Engineer: The target is bacterial NADH-quinone oxidoreductase subunit E 2: MGAFKIQECHKKTIADICTYYKNEPGNLIKILYSAQREFGYLPEDVQREVARILNISVAKVYGVVSFYSFFTMTPKGKYPISVCMGTACYVRGAEKVLDELKSQLNIKVGGVTEDGKFSLDCLRCVGACGLAPVMLIGEKVYGRLEASKIKEILDSYE

The starting minibinder is: SDDERDRRILAVLERIDRRLFNRGMRYVRILADPGVSGARRRRLERELAITKRRGTRVLRMMIVVWPRMEARRRAAQ

Folding the sequences together gives this model.
């Protein structure tokens, strides 16, 4: 439910944006800017479609999206939460942290809480700073996470 | 002309942006190693944060310049 599901009309919009920029990988930032204006954010399915059309790796697109704080991969709550699900974090239990966040917030990945306070997304290794398991809330990096600490961290936000 | 000036500004911004992005990705690759710890990790995390902030500032300048260039081209057609 919480994840964006790409439709054919979305694929046409993405294709039109890419065509406007000559389908050139050198215009990736401009393409992503335009896509974010159209969709409000850059979900994984949009990133994959851009990568497909430009014939570049999804990892390249993700690297750009995650480097600039201007781009967002999920609808944003007031305090956007990003959980690192890169290989190192996965091995060290990021899934348990993610499950606790889903439970505490009563949302799925890609969702926003009913009050708009938090949003939840997954972040790949690119742009993650850290000590696995890692999450970001806004600009704040939380490393060495334990599921037991999640409630305390969330309660610190107004 | 306004278009020529904007092209020059954008070219400079794109060069700066590429350097910052490449630097940031180097920091990310180093930090992906859990063996990097302690003071070294904290220092690299600060350097990455600075690099990302600078990169985002450069991007915000670029998004002022290139859309107005495109608007002029659209109006001329």
């Amino acid at each position: 439910m919480g994840a964006f599901k790409i439709q054919e009309c979305h694929k046409k919009t993405i294709a039109d944006i890419c065509t406007y920029y000559k389908n050139e990988p050198g215009n990736l930032i401009k393409i992503l800017y335009s896509a974010q204006r159209e969709f409000g954010y850059l979900p994984e399915d949009v990133q994959r479609e851009v990568a497909r059309i430009l014939n570049i790796s999804v990892a390249k697109v993700y690297g750009v999206v995650s480097f600039y704080s201007f781009f967002t991969m999920t609808p944003k709550g007031k305090y956007p939460i990003s959980v690192c699900m890169g290989t190192a974090c996965y091995v060290r239990g990021a899934e348990k942290v993610l499950d606790e966040l889903k439970s505490q917030l009563n949302i799925k990945v890609g969702g926003v809480t009913e009050d708009g306070k938090f949003s939840l997304d997954c972040l790949r290794c690119v742009g993650a700073c850290g000590l696995a398991p890692v999450m970001l809330i806004g600009e704040k990096v939380y490393g060495r996470l334990e599921a037991s600490k999640i409630k305390e961290i969330l309660d610190s936000y107004e | 002309s306004d278009d020529e000036r904007d092209r020059r500004i954008l070219a400079v911004l794109e060069r700066i942006d590429r350097r910052l992005f490449n630097r940031g990705m180097r920091y990310v690759r180093i930090l992906a190693d859990p063996g990097v710890s302690g003071a070294r990790r904290r220092r690299l995390e600060r350097e990455l944060a600075i690099t990302k902030r600078r990169g985002t500032r450069v991007l915000r300048m670029m998004i002022v310049v290139w859309p107005r260039m495109e608007a002029r081209r659209r109006a001329a057609q």

Analyst: All structures and outcomes here are computed predictions, not measurements, and real binding may differ.

Engineer: Would the binder be expected to bind better or worse after G55I and E70S?

Analyst: Far worse, by prediction. In binder helix 2, Gly55 grazes target Phe67 and Tyr68, while Glu70 rests against target Tyr20 and Tyr21, hydrogen-bonding to the latter. The variant cannot be placed reliably. Isoleucine may crowd the aromatic rings and serine may fall short of Tyr21, but their effects cannot be separated.

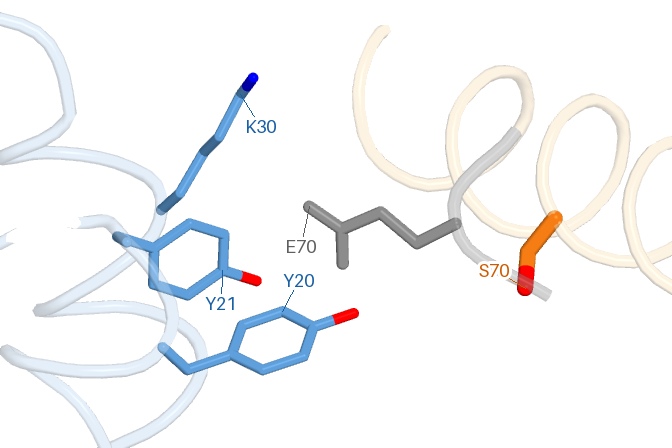
E70S near target Tyr20, Tyr21 and Lys30, overlaid on the earlier pose, with the old side chain gray, the new orange and target residues blue. Here and below, any dashes link polar atoms that lie close in one sampled model; only those that persist from model to model count as bonds in the text.

Engineer: Would the F21M variant outcompete the starting design?

Analyst: No, it is predicted to lose. Phe21, in binder helix 1, nestles against target Val64, Phe67 and Tyr68. With methionine, no dependable binding arrangement emerges, suggesting that a flexible chain is a poor substitute for the flat ring.

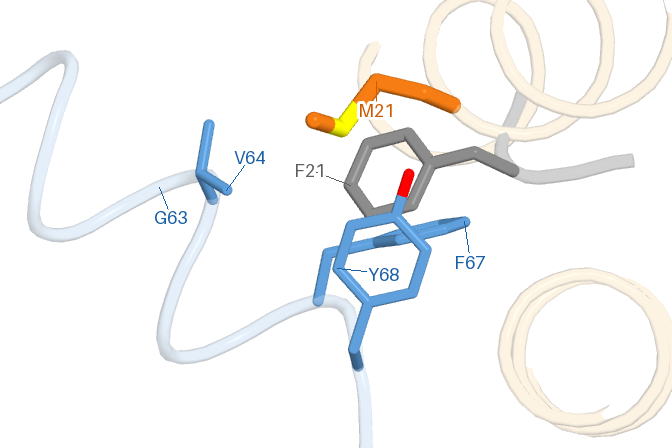
F21M beside target Gly63, Val64, Phe67 and Tyr68.

Engineer: In which direction do A32V and K52R push predicted binding?

Analyst: Sharply downward. Binder Ala32 has no lasting target contact, whereas Lys52 lies against target Phe67. The variant's placement is uncertain. Arginine keeps the charge but may fit that ring differently, or valine may weaken helix 1.

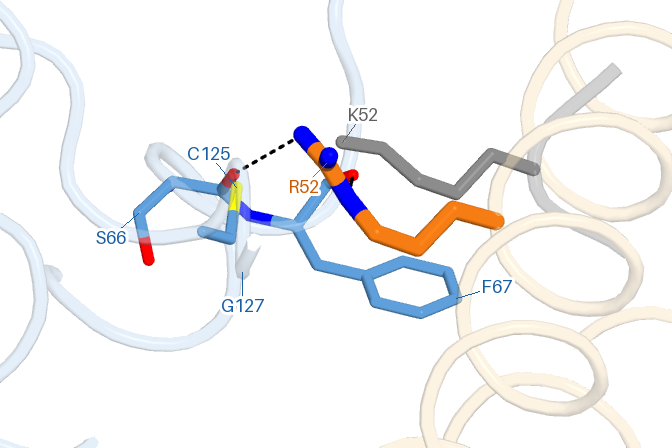
K52R with target Ser66, Phe67, Cys125 and Gly127.

Engineer: Consider G24V with L48V. Does the pair raise, lower or preserve binding?

Analyst: It lowers predicted binding greatly. Binder Gly24 just brushes target Phe67, and binder Leu48 makes no consistent contact. No convincing complex results. Perhaps position 24 lacks room for valine, though either change could be responsible.

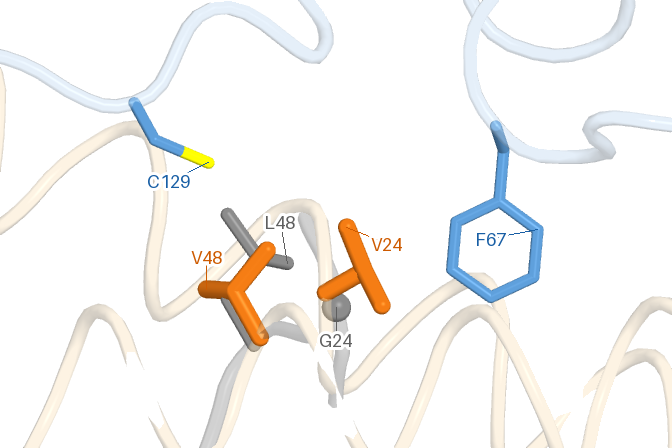
G24V and L48V overlaid on the earlier pose, with target Phe67 and Cys129.

Engineer: Does F21A help or hurt?

Analyst: It is predicted to hurt badly. Alanine removes the binder ring that meets target Val64, Phe67 and Tyr68, and the docking becomes unreliable. A methyl group probably covers too little of this hydrophobic patch.

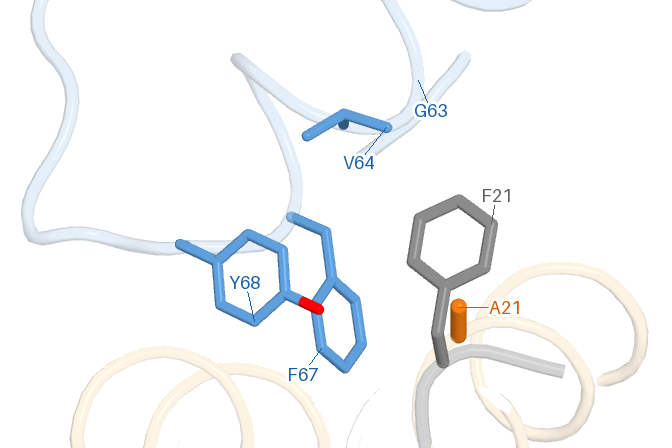
F21A overlaid on the earlier pose, with target Gly63, Val64, Phe67 and Tyr68.

Engineer: Does the variant with L20I and R60F represent an improvement?

Analyst: No, a predicted regression. Binder Leu20 and Arg60 only skim target Phe67 and Phe70, respectively. The variant has no trustworthy placement, and such light contacts do not explain the loss.

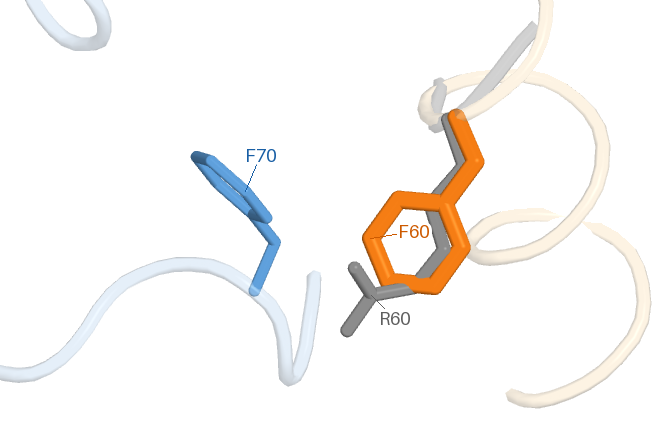
R60F overlaid on the earlier pose, beside target Phe70.

Engineer: Would the binder fare better or worse after R40E?

Analyst: Neither; predicted binding is similar. Position 40, in binder helix 2, makes no stable target contact with either charge, which probably explains the tolerance. The starting design remains the best design so far.

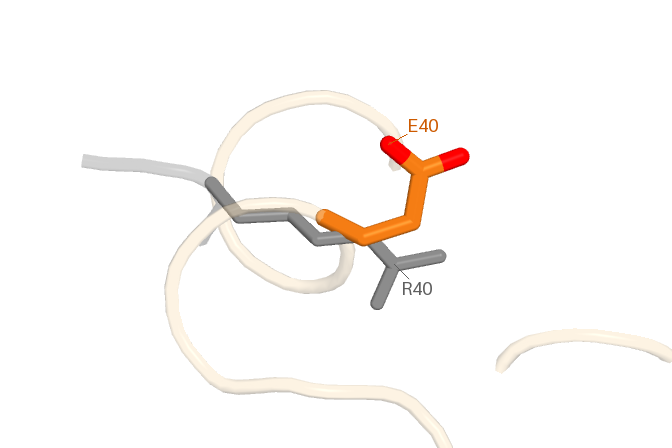
R40E, with no target residue close enough to draw.

Engineer: Would a variant with D17N and T56S outcompete it?

Analyst: Yes, by a wide predicted margin, so both changes carry forward. Binder Asn17, like the aspartate, leans on target Tyr68 and hydrogen-bonds to it. Binder Ser56 keeps threonine's hydrogen bond to the backbone of target Ser69 and adds one to its side chain. Binder Arg60 now bonds to Ser69 too. Losing threonine's methyl may ease the fit against this loop, but the gain belongs to the pair.

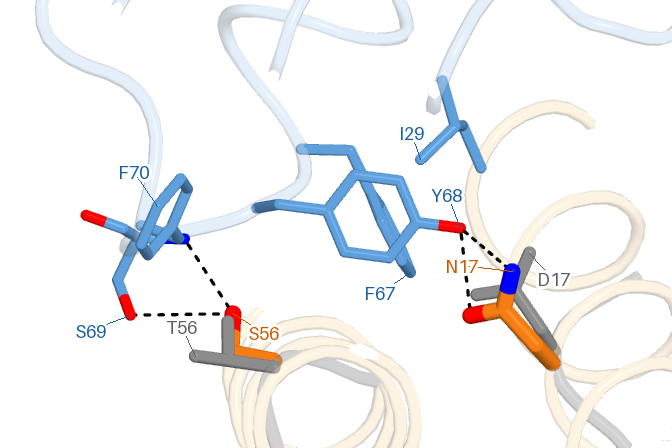
T56S and D17N with target Ile29, Phe67, Tyr68, Ser69 and Phe70.

Engineer: Which way do N17Y and T51Y push predicted binding?

Analyst: Steeply downward. In the best design so far, Asn17 bonds to target Tyr68 and Thr51 touches target Phe67. With tyrosines at both positions, the binder finds no clear seat, possibly because one or both rings are too bulky.

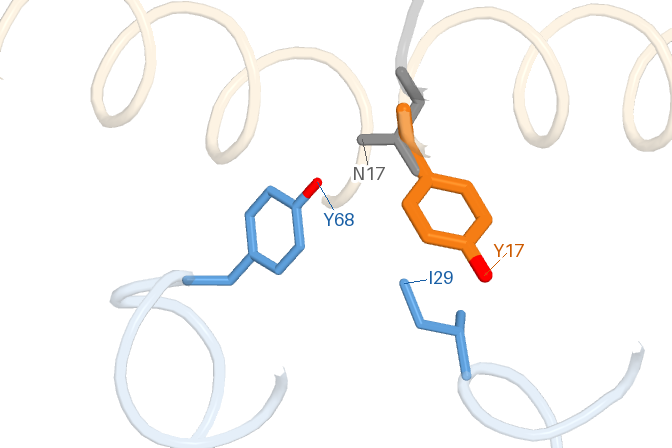
N17Y near target Ile29 and Tyr68.

Engineer: Consider F21Y with K52F. Is binding raised, lowered or preserved?

Analyst: Greatly lowered, in the prediction. Binder Phe21 covers target Gly63, Val64, Phe67 and Tyr68, and binder Lys52 flanks Phe67. The new contacts are uncertain. Burying a hydroxyl at 21 could be costly, as could putting a rigid ring at 52.

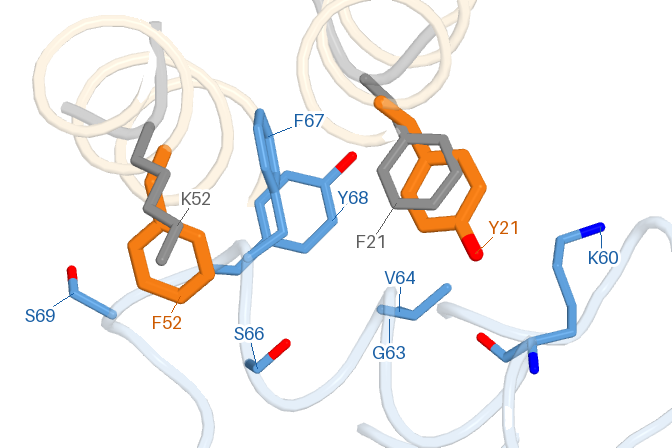
F21Y and K52F overlaid on the earlier pose, with target residues including Gly63, Val64, Phe67 and Tyr68.

Engineer: Do S56M and W66F help or hurt?

Analyst: They hurt predicted binding severely. Binder Met56 touches target Tyr68, Ser69 and Phe70 but lacks serine's hydrogen bonds to Ser69. Binder Phe66 keeps tryptophan's contacts with target Lys30 and Tyr33, trading Tyr21 for Ile29.

The binder also shifts. Its Glu14 gains a salt bridge to target Lys30, its Met69 meets that lysine, and its Glu70 bonds to target Ser34. Meanwhile, binder Phe21, Leu59 and Arg60 lose target Tyr68, Phe71 and Ser69, respectively. The gains apparently cannot replace the hold on that loop.

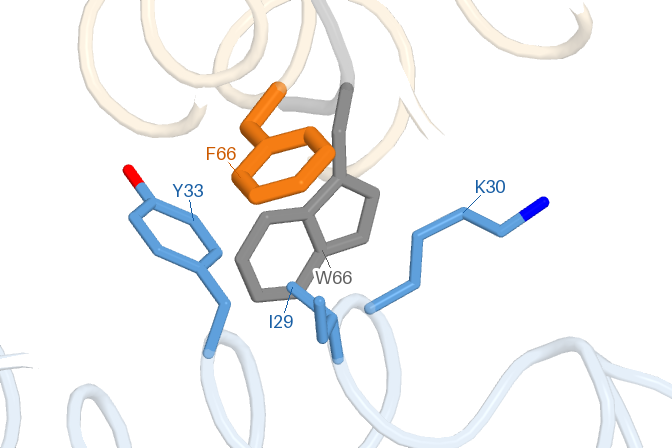
W66F with target Ile29, Lys30 and Tyr33, the old binder overlaid on the new pose.

Engineer: Is the N17D variant an improvement?

Analyst: No, a large predicted regression. Binder Asn17 bonds to target Tyr68, and restoring aspartate leaves the complex poorly defined. T56S alone therefore does not deliver the earlier gain. The neutral amide seems to matter in this sequence, although aspartate makes the same contacts in the starting design.

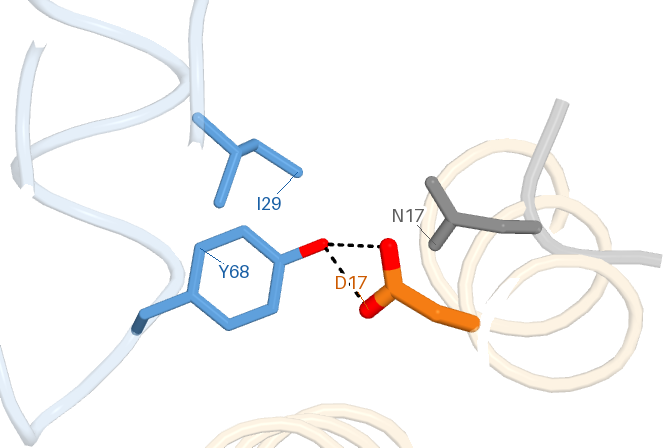
N17D beside target Ile29 and Tyr68.

Engineer: Would binding be better or worse after I30L?

Analyst: Better, according to the prediction, and the change is kept. Neither residue at binder position 30 steadily touches the target, so contacts do not explain it. Leucine generally favors helices more than isoleucine does and might stabilize helix 1.

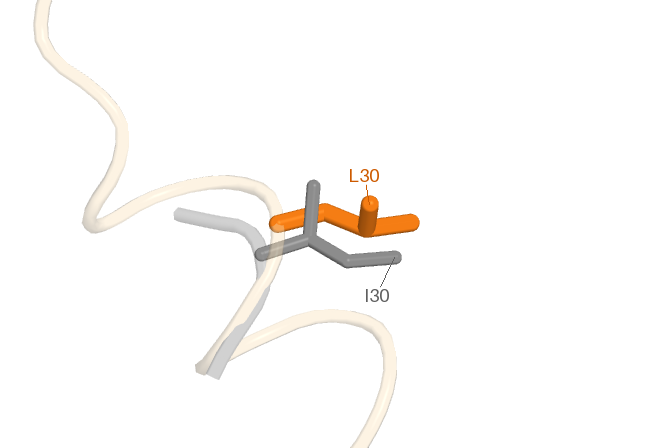
I30L, with no target residue near enough to show.

Engineer: Would F21M, made on this background, outcompete the best design so far?

Analyst: No, it is expected to lose heavily. Binder Met21 still reaches target Val64, Phe67 and Tyr68, but not Gly63. Binder Met25 picks up that glycine, and binder Glu14 forms a salt bridge with target Lys30. Similar neighbors need not mean a similar fit: phenylalanine probably matches the aromatic patch more closely.

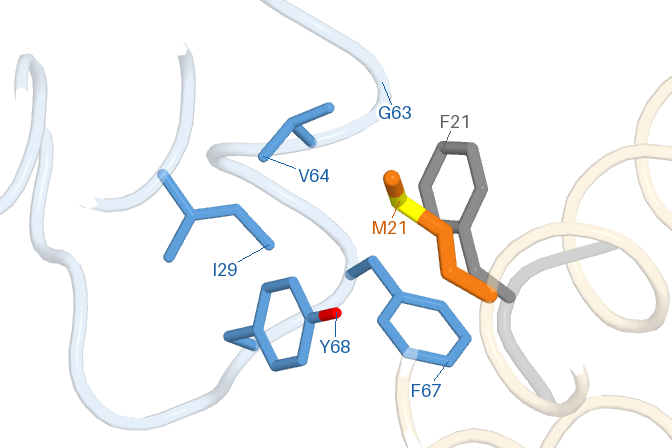
F21M with target Ile29, Gly63, Val64, Phe67 and Tyr68.

Engineer: In which direction do M25Q and P67D move predicted binding?

Analyst: Upward, and both are kept. Binder Pro67 simply rests on target Tyr33, whereas Asp67 hydrogen-bonds to it and forms a salt bridge with target Arg37. Removing proline may also suit helix 2. Binder Met25 presses on target Phe67, while Gln25 only grazes it and Gly63, and binder Glu70 loses its bond to target Tyr21. The new polar contacts plausibly outweigh those losses, though neither change is tested alone.

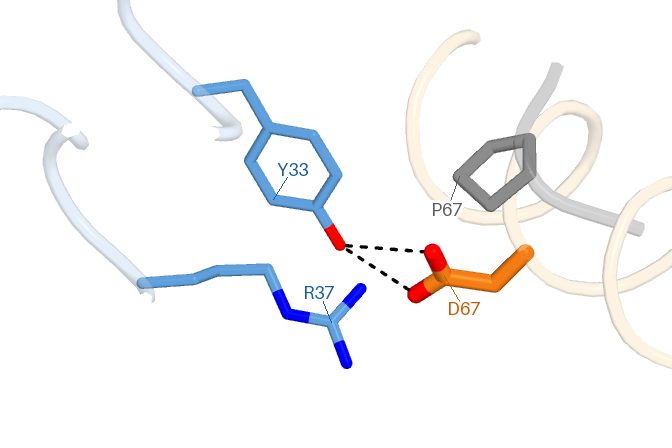
P67D with target Tyr33 and Arg37.

Engineer: Consider D3N with N17D. Do they raise, lower or preserve binding?

Analyst: They roughly preserve predicted binding and are not adopted. Binder position 3 has no regular target contact either way, and Asp17 keeps asparagine's packing and hydrogen bond with target Tyr68. Aspartate's earlier penalty thus seems to depend on context. The intervening changes may cushion it, or D3N may offset the added charge.

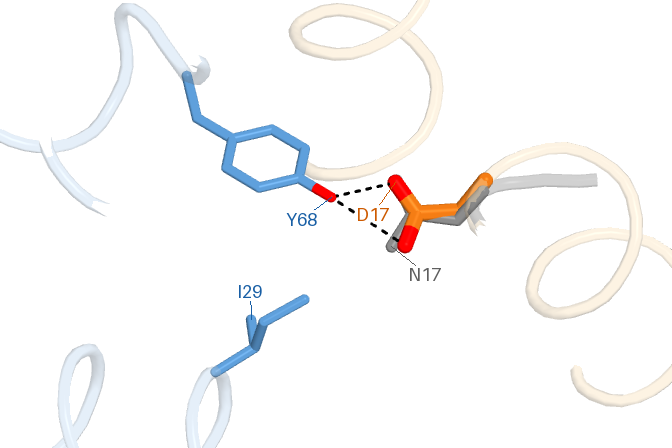
N17D next to target Ile29 and Tyr68.

Engineer: Which design is best overall?

Analyst: The one carrying D17N, M25Q, I30L, T56S and P67D. It has a confidently modelled interface and is predicted to bind far better than the start: SDDERDRRILAVLERINRRLFNRGQRYVRLLADPGVSGARRRRLERELAITKRRGSRVLRMMIVVWDRMEARRRAAQ

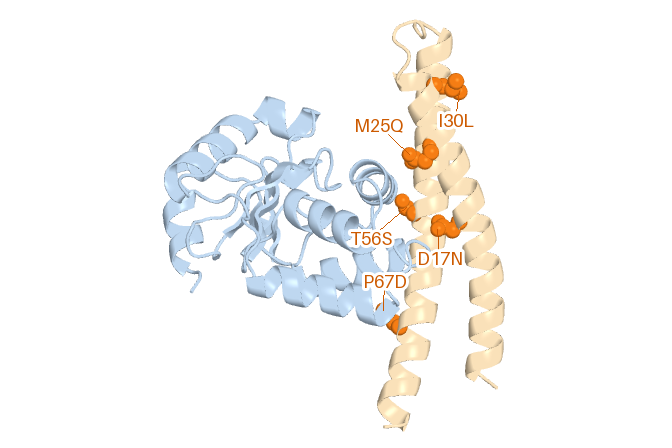
The final complex, with the target pale blue, the binder pale orange and side chains that differ from the start as orange spheres.

Engineer: What does this target want from a binder?

Analyst: The predictions favor a close fit around target Phe67 through Phe71. On binder helix 1, that means phenylalanine at 21 and a compact hydrogen-bonding residue at 17 for target Tyr68, with asparagine more dependable than aspartate. On helix 2, Thr51 and Lys52 flank target Phe67, a small Ser56 bonds to target Ser69, and hydrophobic Leu59 and Ile63 cover neighboring rings. Further along, binder Trp66 lies against target Ile29, Lys30 and Tyr33, while acidic Asp67 pairs with target Tyr33 and Arg37. Away from the interface, leucine is favored at binder position 30.

The predictions argue against methionine or alanine at binder position 21. Larger residues at 17, 24, 51, 52, 55 and 56 also look risky, though that evidence comes only from paired changes. New contacts elsewhere appear to be a poor trade for loosening the fit on the target's aromatic patch and Ser69 loop.